# A nanobody on the surface of a Thoeris anti-defense 2-like protein

The surface covered by this nanobody comprised the end of a helix, the loop after it, the face of several strands and an acidic stretch leading into the C-terminal tail. It belonged to a Thoeris anti-defense 2-like domain-containing protein from Streptomyces.

Target sequence: MDFTAALRLLRGGHRLARRSWIQPGKYVYLEPAALCTSPEGTERTLVAHLRFVTADGTVQVGVQPSHAGLLADDWYDVDAEPPGGLAPGPGV

Starting nanobody: EVQLVESGGGLVKPGGSLRLSCAASGFPFDYARMAWFRQAPGKEREFVSKIRYDLRTYYADSVKGRFTISRDNAKNSLYLQMNSLRAEDTAVYYCARHWFAGGRWIYIWGQGTLVTVSS

Predicted structure:
Amino acid sequence: MDFTAALRLLRGGHRLARRSWIQPGKYVYLEPAALCTSPEGTERTLVAHLRFVTADGTVQVGVQPSHAGLLADDWYDVDAEPPGGLAPGPGV
Amino acid sequence: EVQLVESGGGLVKPGGSLRLSCAASGFPFDYARMAWFRQAPGKEREFVSKIRYDLRTYYADSVKGRFTISRDNAKNSLYLQMNSLRAEDTAVYYCARHWFAGGRWIYIWGQGTLVTVSS
Repeated sequence: MDFTAALRLLRGGHRLARRSWIQPGKYVYLEPAALCTSPEGTERTLVAHLRFVTADGTVQVGVQPSHAGLLADDWYDVDAEPPGGLAPGPGV
Repeated sequence: EVQLVESGGGLVKPGGSLRLSCAASGFPFDYARMAWFRQAPGKEREFVSKIRYDLRTYYADSVKGRFTISRDNAKNSLYLQMNSLRAEDTAVYYCARHWFAGGRWIYIWGQGTLVTVSS
């Protein structure tokens, strides 16, 4: 899918990756907005943002897609089951 | 605020049919992963059915062939058609949204609707 479709799925609470990402375990997800308390004790809004999970398990917060990522058409839902396919376990 | 409101529960005889509804608000329903769970008295909440944004459906083995999950994105509504009901289907049925946040898959639950299957 292209990035426009991928972004809709990110807003739907899904995990997305690109087929060009050779290493397994890489994906992007949308973290929703949340209330937080600043260091000075003021209530603030943590805005919604993208997180990137790297192959080594590091979570990068507030990432932006690259120009290549914005124009790519190889996005996919990492939790999607292929047609004719896998019976899921409960809860996923 | 996310809200899930179940309706359509009631008393039905074995072999009967019932249709549950869930009205959803406060999130982009069209792209959400939606599910039905149930909880019988003294038991843990158990998976019943799940529907994806692409309309692919999944069922617990105990309900496969008898229950049908569906969605109407224009009405922000989730449905469960229950046919050939048995006494063992007696439970509180919960509508759920399943989404990835905080690094894990989590459920947001409705308040539930009681289904009683009895002679």

All structures and binding effects described here, however plausible, were computed and never measured. Each mutant was made from, and compared with, the best design so far, called the reference. Numbering runs sequentially along each chain and follows no antibody scheme. All mutations were in the binder, and target residues are identified as such.

## CDR1 and the end of the target helix

R33T was predicted to stabilize the complex. The CDR1 arginine had rested against target V92, whereas threonine only grazed target H14. Elsewhere, binder F47 met target P90, and binder Y58 exchanged a hydrogen bond to target E81 for contact with target A87. A shorter side chain may have let the target's tail settle differently. This mutant became the reference.

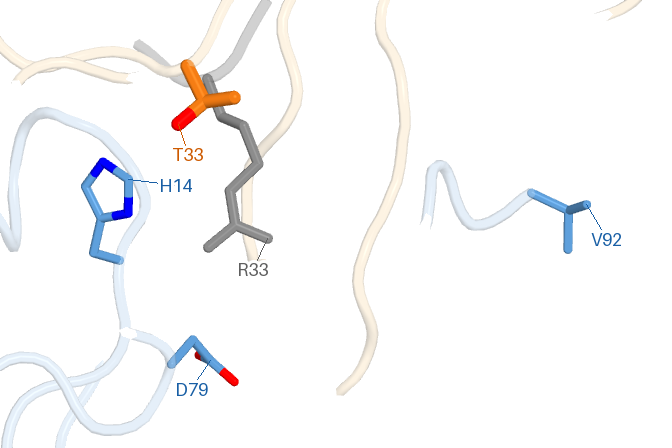
R33T near target H14, D79 and V92, with the old side chain in gray, the new one in orange and target residues in blue. These views use one predicted model apiece and draw its polar contacts as dashes; only those that persist from model to model count as bonds in the text.

A32N+I106V came out about level in the prediction and was not kept. Asparagine reached target G12, which alanine had only brushed, while position 106 in CDR3 made no lasting contact with either side chain. Binder Y53 gained packing against target D77, but binder Y58 left target A87.

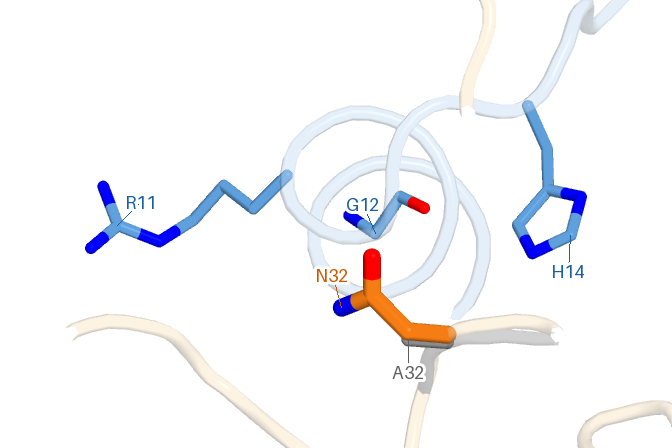
A32N beside target R11, G12 and H14.

A32D+I106F likewise left predicted binding about the same, and the reference stood. Aspartate lay against target G12, and even phenylalanine found no steady partner from position 106. Binder W99 gained contact with target G12 as binder F47 lost target P90. In both pairs, a closer fit at position 32 brought no net benefit.

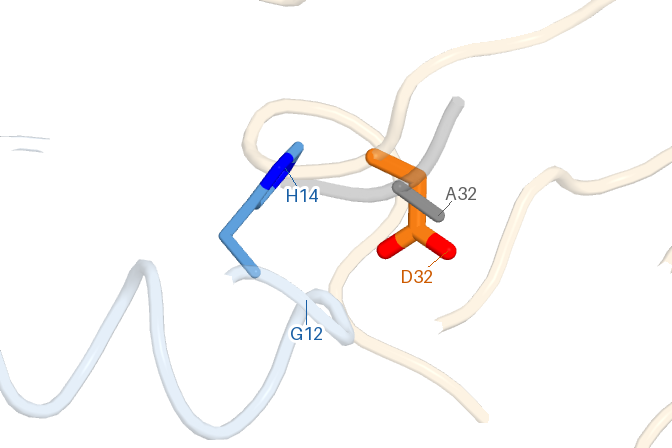
A32D beside target G12 and H14.

Y31Q+R56W was predicted to bind more weakly. Glutamine preserved the backbone hydrogen bond to target H14 and the contact with target R8, but lost the tyrosine's contact with target L9. In CDR2, the new tryptophan and binder Y58 both engaged target E81. Poorer cover of the hydrophobic leucine was a plausible cost, though the two mutations were not separated.

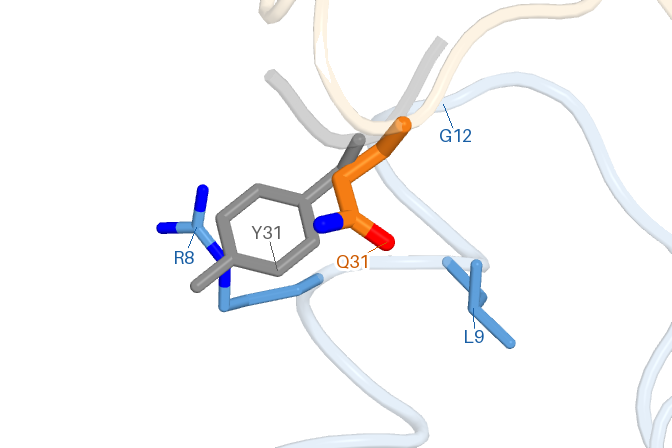
Y31Q with target R8, L9 and G12.

## CDR3, neighboring CDR1 and the target's strands and tail

Y107L made little difference to the prediction and was set aside. Tyrosine had leaned on target P90 and hydrogen-bonded to its backbone, while leucine only skimmed target P90 and G91. This attachment to the tail therefore appeared dispensable.

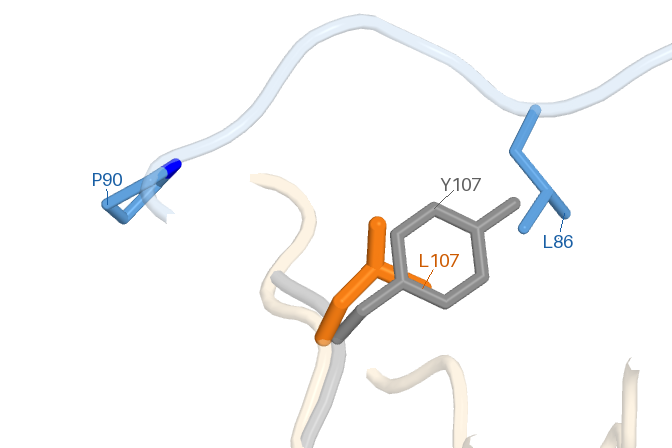
Y107L near target L86 and P90, with the old binder laid onto the new pose.

G103W was predicted to destabilize the complex. Glycine had scarcely reached target Y29. Tryptophan covered target Y29 and V59, hydrogen-bonded to target Y27 and made a backbone hydrogen bond to target Y29. These added contacts did not explain the outcome, although fitting so large a ring might have strained the loop.

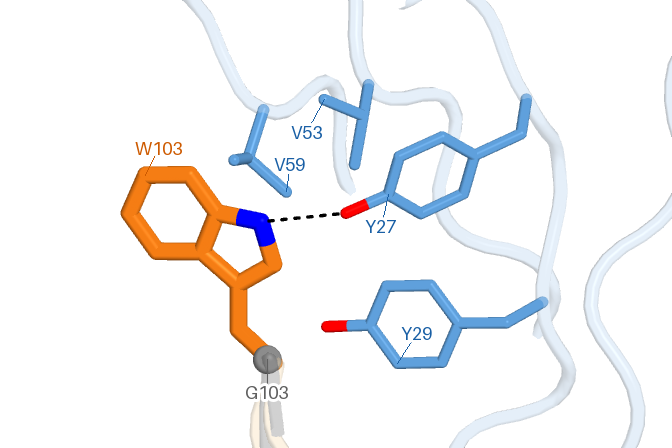
G103W among target Y27, Y29, V53 and V59.

F100L+Y107A came out far behind in the prediction. In the reference, F100 had nestled against target R15, Y27 and Y29, with a main-chain hydrogen bond to the backbone of target G13. The mutant could not be placed reliably, so its contacts were unknown. Since position 107 had tolerated leucine, suspicion fell on losing the F100 ring, but alanine at 107 could also have contributed.

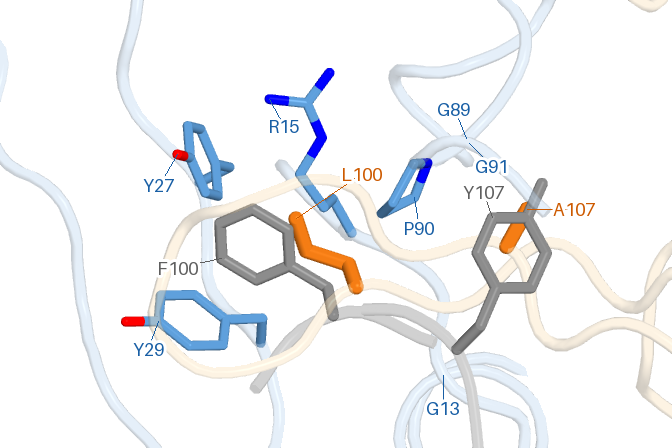
F100L+Y107A with target G13, R15, Y27, Y29 and P90.

D30E+A32S, in CDR1, was predicted to bind more tightly and became the reference, with R33T retained. Neither acid at position 30 held a steady contact, and serine, like alanine, lay only marginally against target G12 and H14. The contacts offered no explanation, leaving an effect on loop shape as one possibility.

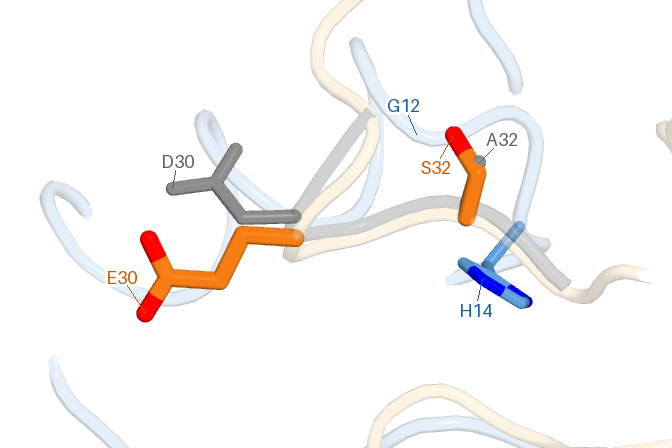
D30E+A32S near target G12 and H14.

R97G+F100Y was predicted to destabilize the complex severely. Binder R97 had hydrogen-bonded to the backbone of target R11 and G12, which a glycine could not do through a side chain, and tyrosine added a hydroxyl to the well-surrounded F100 ring. No dependable binding geometry emerged. A looser loop, a poorly accommodated hydroxyl or both could have been responsible.

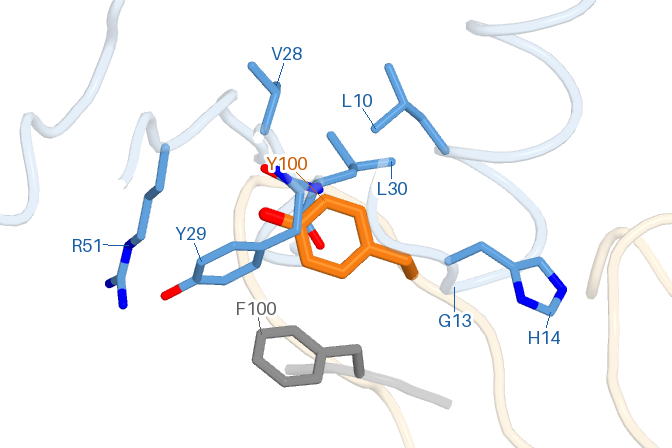
F100Y near target G13, Y29, L30 and R51, with the mutant laid onto the earlier design's pose.

W99L+G103Y came out ahead in the prediction, and both mutations joined the reference. Leucine kept the tryptophan's contact with target G13 but gave up target P32. Tyrosine retained the backbone hydrogen bond to target Y29 that glycine made by this stage, and added packing against target V53 and V59. Binder R56 also formed a salt bridge with target E81.

Covering the valines may have helped, yet tryptophan at 103 had also reached target V59 and fallen behind. The difference could have come from tyrosine's smaller ring, from the accompanying W99L or from the intervening CDR1 changes.

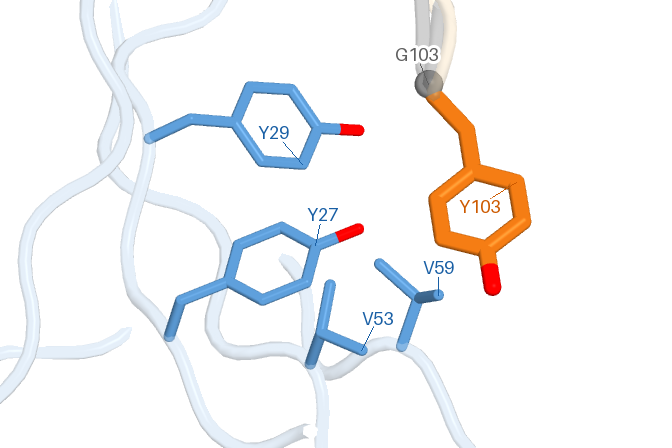
G103Y among target Y27, Y29, V53 and V59.

## The charged flanks and the aromatic contacts between them

P28D+R52K had no clear effect on predicted binding and was not carried forward. Aspartate kept the proline's contact with target R11, and both it and binder E30 formed salt bridges with target R8. Lysine, however, lost the arginine's salt bridge to target D77 despite having the same charge. Gains on one flank may have offset the loss on the other, or neither mattered much.

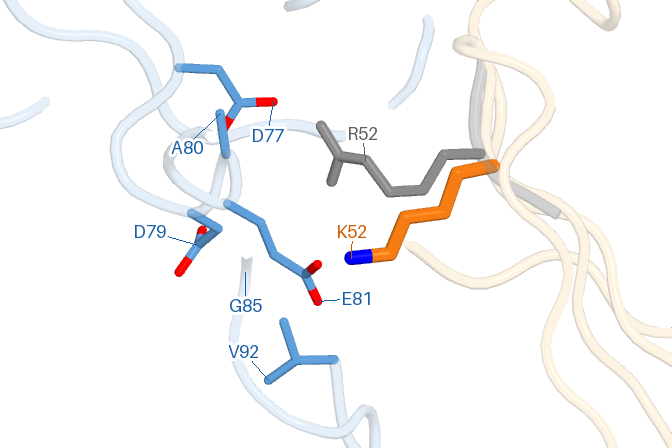
R52K with target D77, E81 and V92.

With Y31T+F100S, the nanobody was predicted to bind much more weakly. Threonine still touched target R8 and L9 and added a hydrogen bond to the backbone of target R8. Serine held on to target G13 and R15 but lost target Y27 and Y29. The missing aromatic packing seemed the likeliest cause, although position 31 also lost a ring and binder R56 lost its salt bridge.

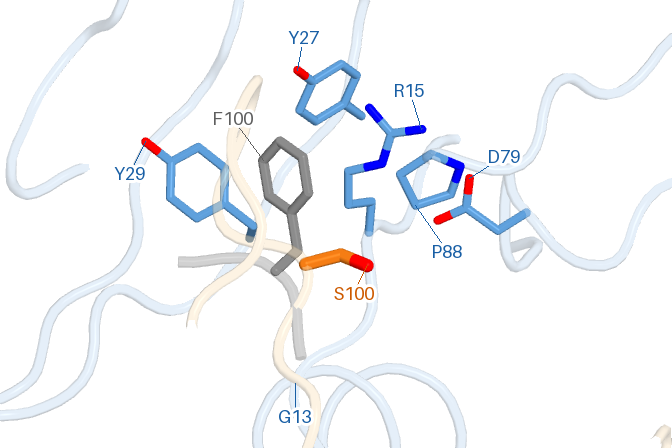
F100S with target G13, R15, Y27 and Y29.

A101L+Y107R also fell far behind in the prediction. Leucine met target P32 just as alanine had, and position 107, by now only lightly touching the tail, stayed peripheral. The salt bridge from binder R56 to target E81 disappeared, but the contacts hardly accounted for so large a drop. Crowding at 101 or an unwelcome charge at 107 remained conjectures.

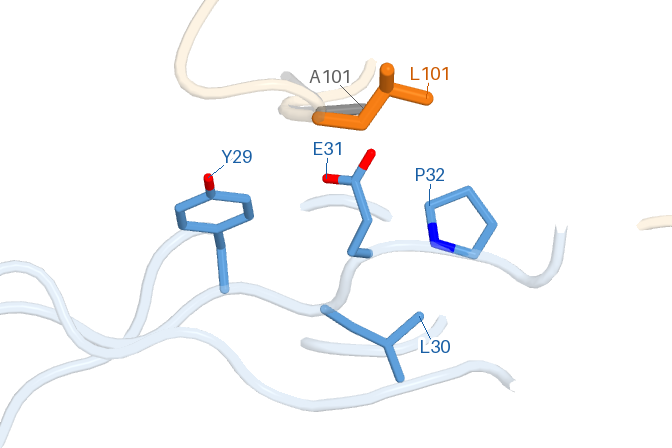
A101L beside target Y29, L30, E31 and P32.

Y53F+W105Y was predicted to destabilize the complex greatly. Phenylalanine in CDR2 stayed against target L9 and H14 but lacked the hydroxyl to hydrogen-bond with target D77. Tyrosine at 105 kept the tryptophan's contact with target D79 and added hydrogen bonds to target R15 and D79, while binder R56 let go of target E81. New hydrogen bonds must compete with water and may not have repaid the lost one, though the smaller ring at 105 could also have been costly.

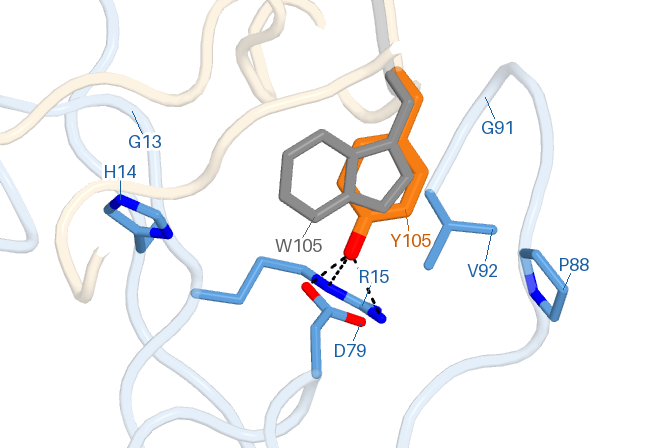
W105Y near target H14, R15 and D79.

## The target helix, its adjoining loop and the acidic stretch

Y31F+K50R roughly matched the reference in the prediction and did not replace it. Phenylalanine reproduced the tyrosine's packing against target R8 and L9 and its backbone hydrogen bond to target H14, suggesting that this hydroxyl was unnecessary. Arginine at 50 reached target P88 more fully than lysine and bonded to the backbone of target A87. The binder R56 salt bridge vanished here too, so its loss did not always signal a setback.

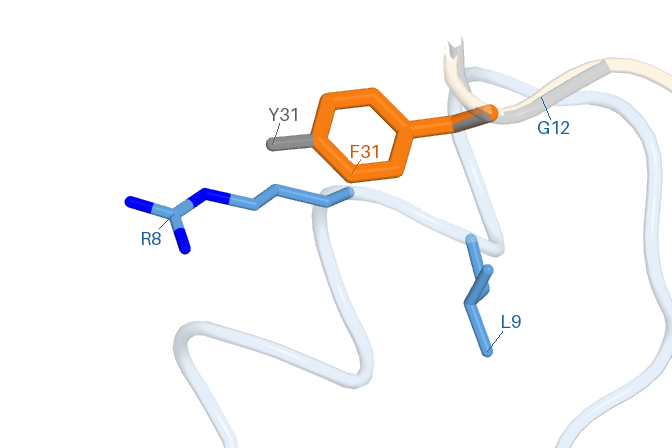
Y31F with target R8, L9 and G12.

Y31R was predicted to bind far more weakly. The tyrosine had lain across target R8 and L9, whereas the arginine mutant had no trustworthy placement on the target. As a single mutation, it showed the sensitivity of position 31 directly. A flexible cation was probably a poor substitute for a ring beside a leucine and another arginine.

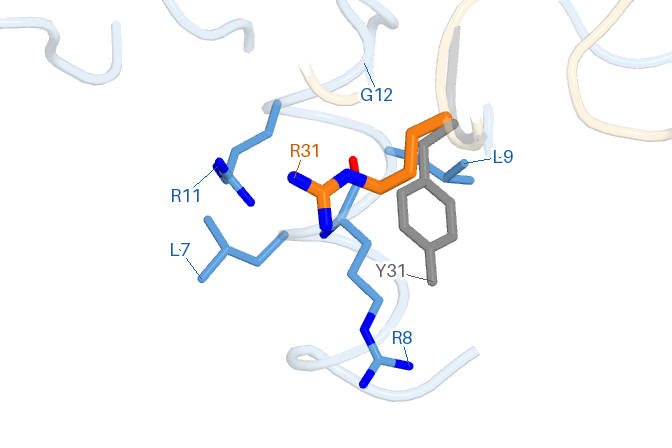
Y31R near target R8, L9 and R11, with the mutant laid onto the earlier design's pose.

R52P+Y53S came out behind in the prediction. Both the salt bridge and the hydrogen bond to target D77 were lost, and serine was too short to cover target L9 and H14. Proline made no lasting contact and may also have distorted CDR2. The result fitted a useful role for this pair without apportioning it between them.

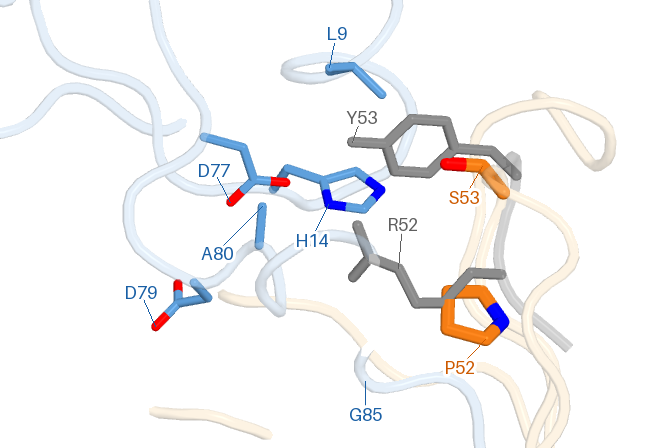
R52P+Y53S with target L9, H14 and D77.

R97Q left the predicted stability of the complex essentially unchanged, and the reference was retained. Arginine's hydrogen bond to the backbone of target R11 gave way to a glancing contact with target G12. That bond thus seemed expendable, so the earlier R97G+F100Y result more likely reflected the added hydroxyl or glycine's flexibility.

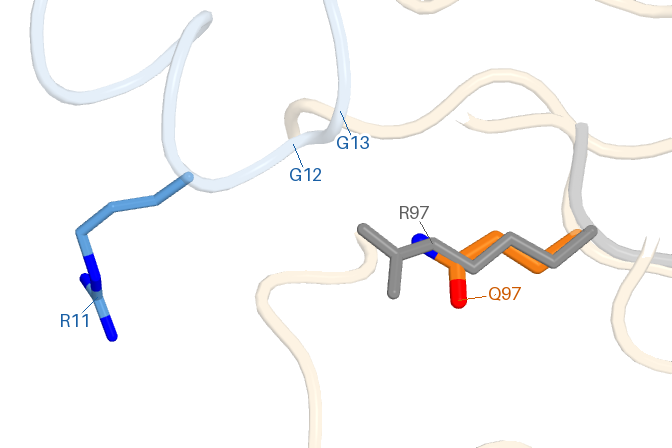
R97Q beside target R11, G12 and G13.

## The interface as a whole

The best design in the series carried D30E+A32S+R33T+W99L+G103Y. It came out far ahead of the starting nanobody in the prediction, with a confidently modelled interface.

Final nanobody: EVQLVESGGGLVKPGGSLRLSCAASGFPFEYSTMAWFRQAPGKEREFVSKIRYDLRTYYADSVKGRFTISRDNAKNSLYLQMNSLRAEDTAVYYCARHLFAGYRWIYIWGQGTLVTVSS

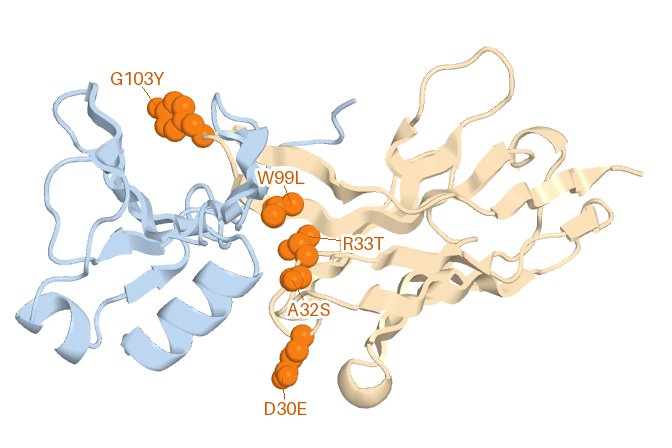
The final complex, with the target in pale blue, the binder in pale orange and side chains that differ from the start as orange spheres.

The predictions favored a binder built around aromatic side chains. Position 31 suited tyrosine or phenylalanine against target R8 and L9. Phenylalanine at 100 met target R15, Y27 and Y29, and tyrosine at 53 covered target L9 and H14 while joining binder R52 in holding target D77. Every mutant that altered position 53 or 100 fell behind, although each carried a second mutation.

Around this core, the predictions preferred threonine to arginine at 33, glutamate at 30 paired with serine at 32, and leucine at 99 paired with tyrosine at 103 over target V53 and V59. They tolerated glutamine at 97, other hydrophobic residues at 106 and leucine at 107. They argued against arginine at 31, tryptophan at 103 and the pairs A101L+Y107R and Y53F+W105Y, and against assuming that extra contacts would make up for disturbing the aromatic core.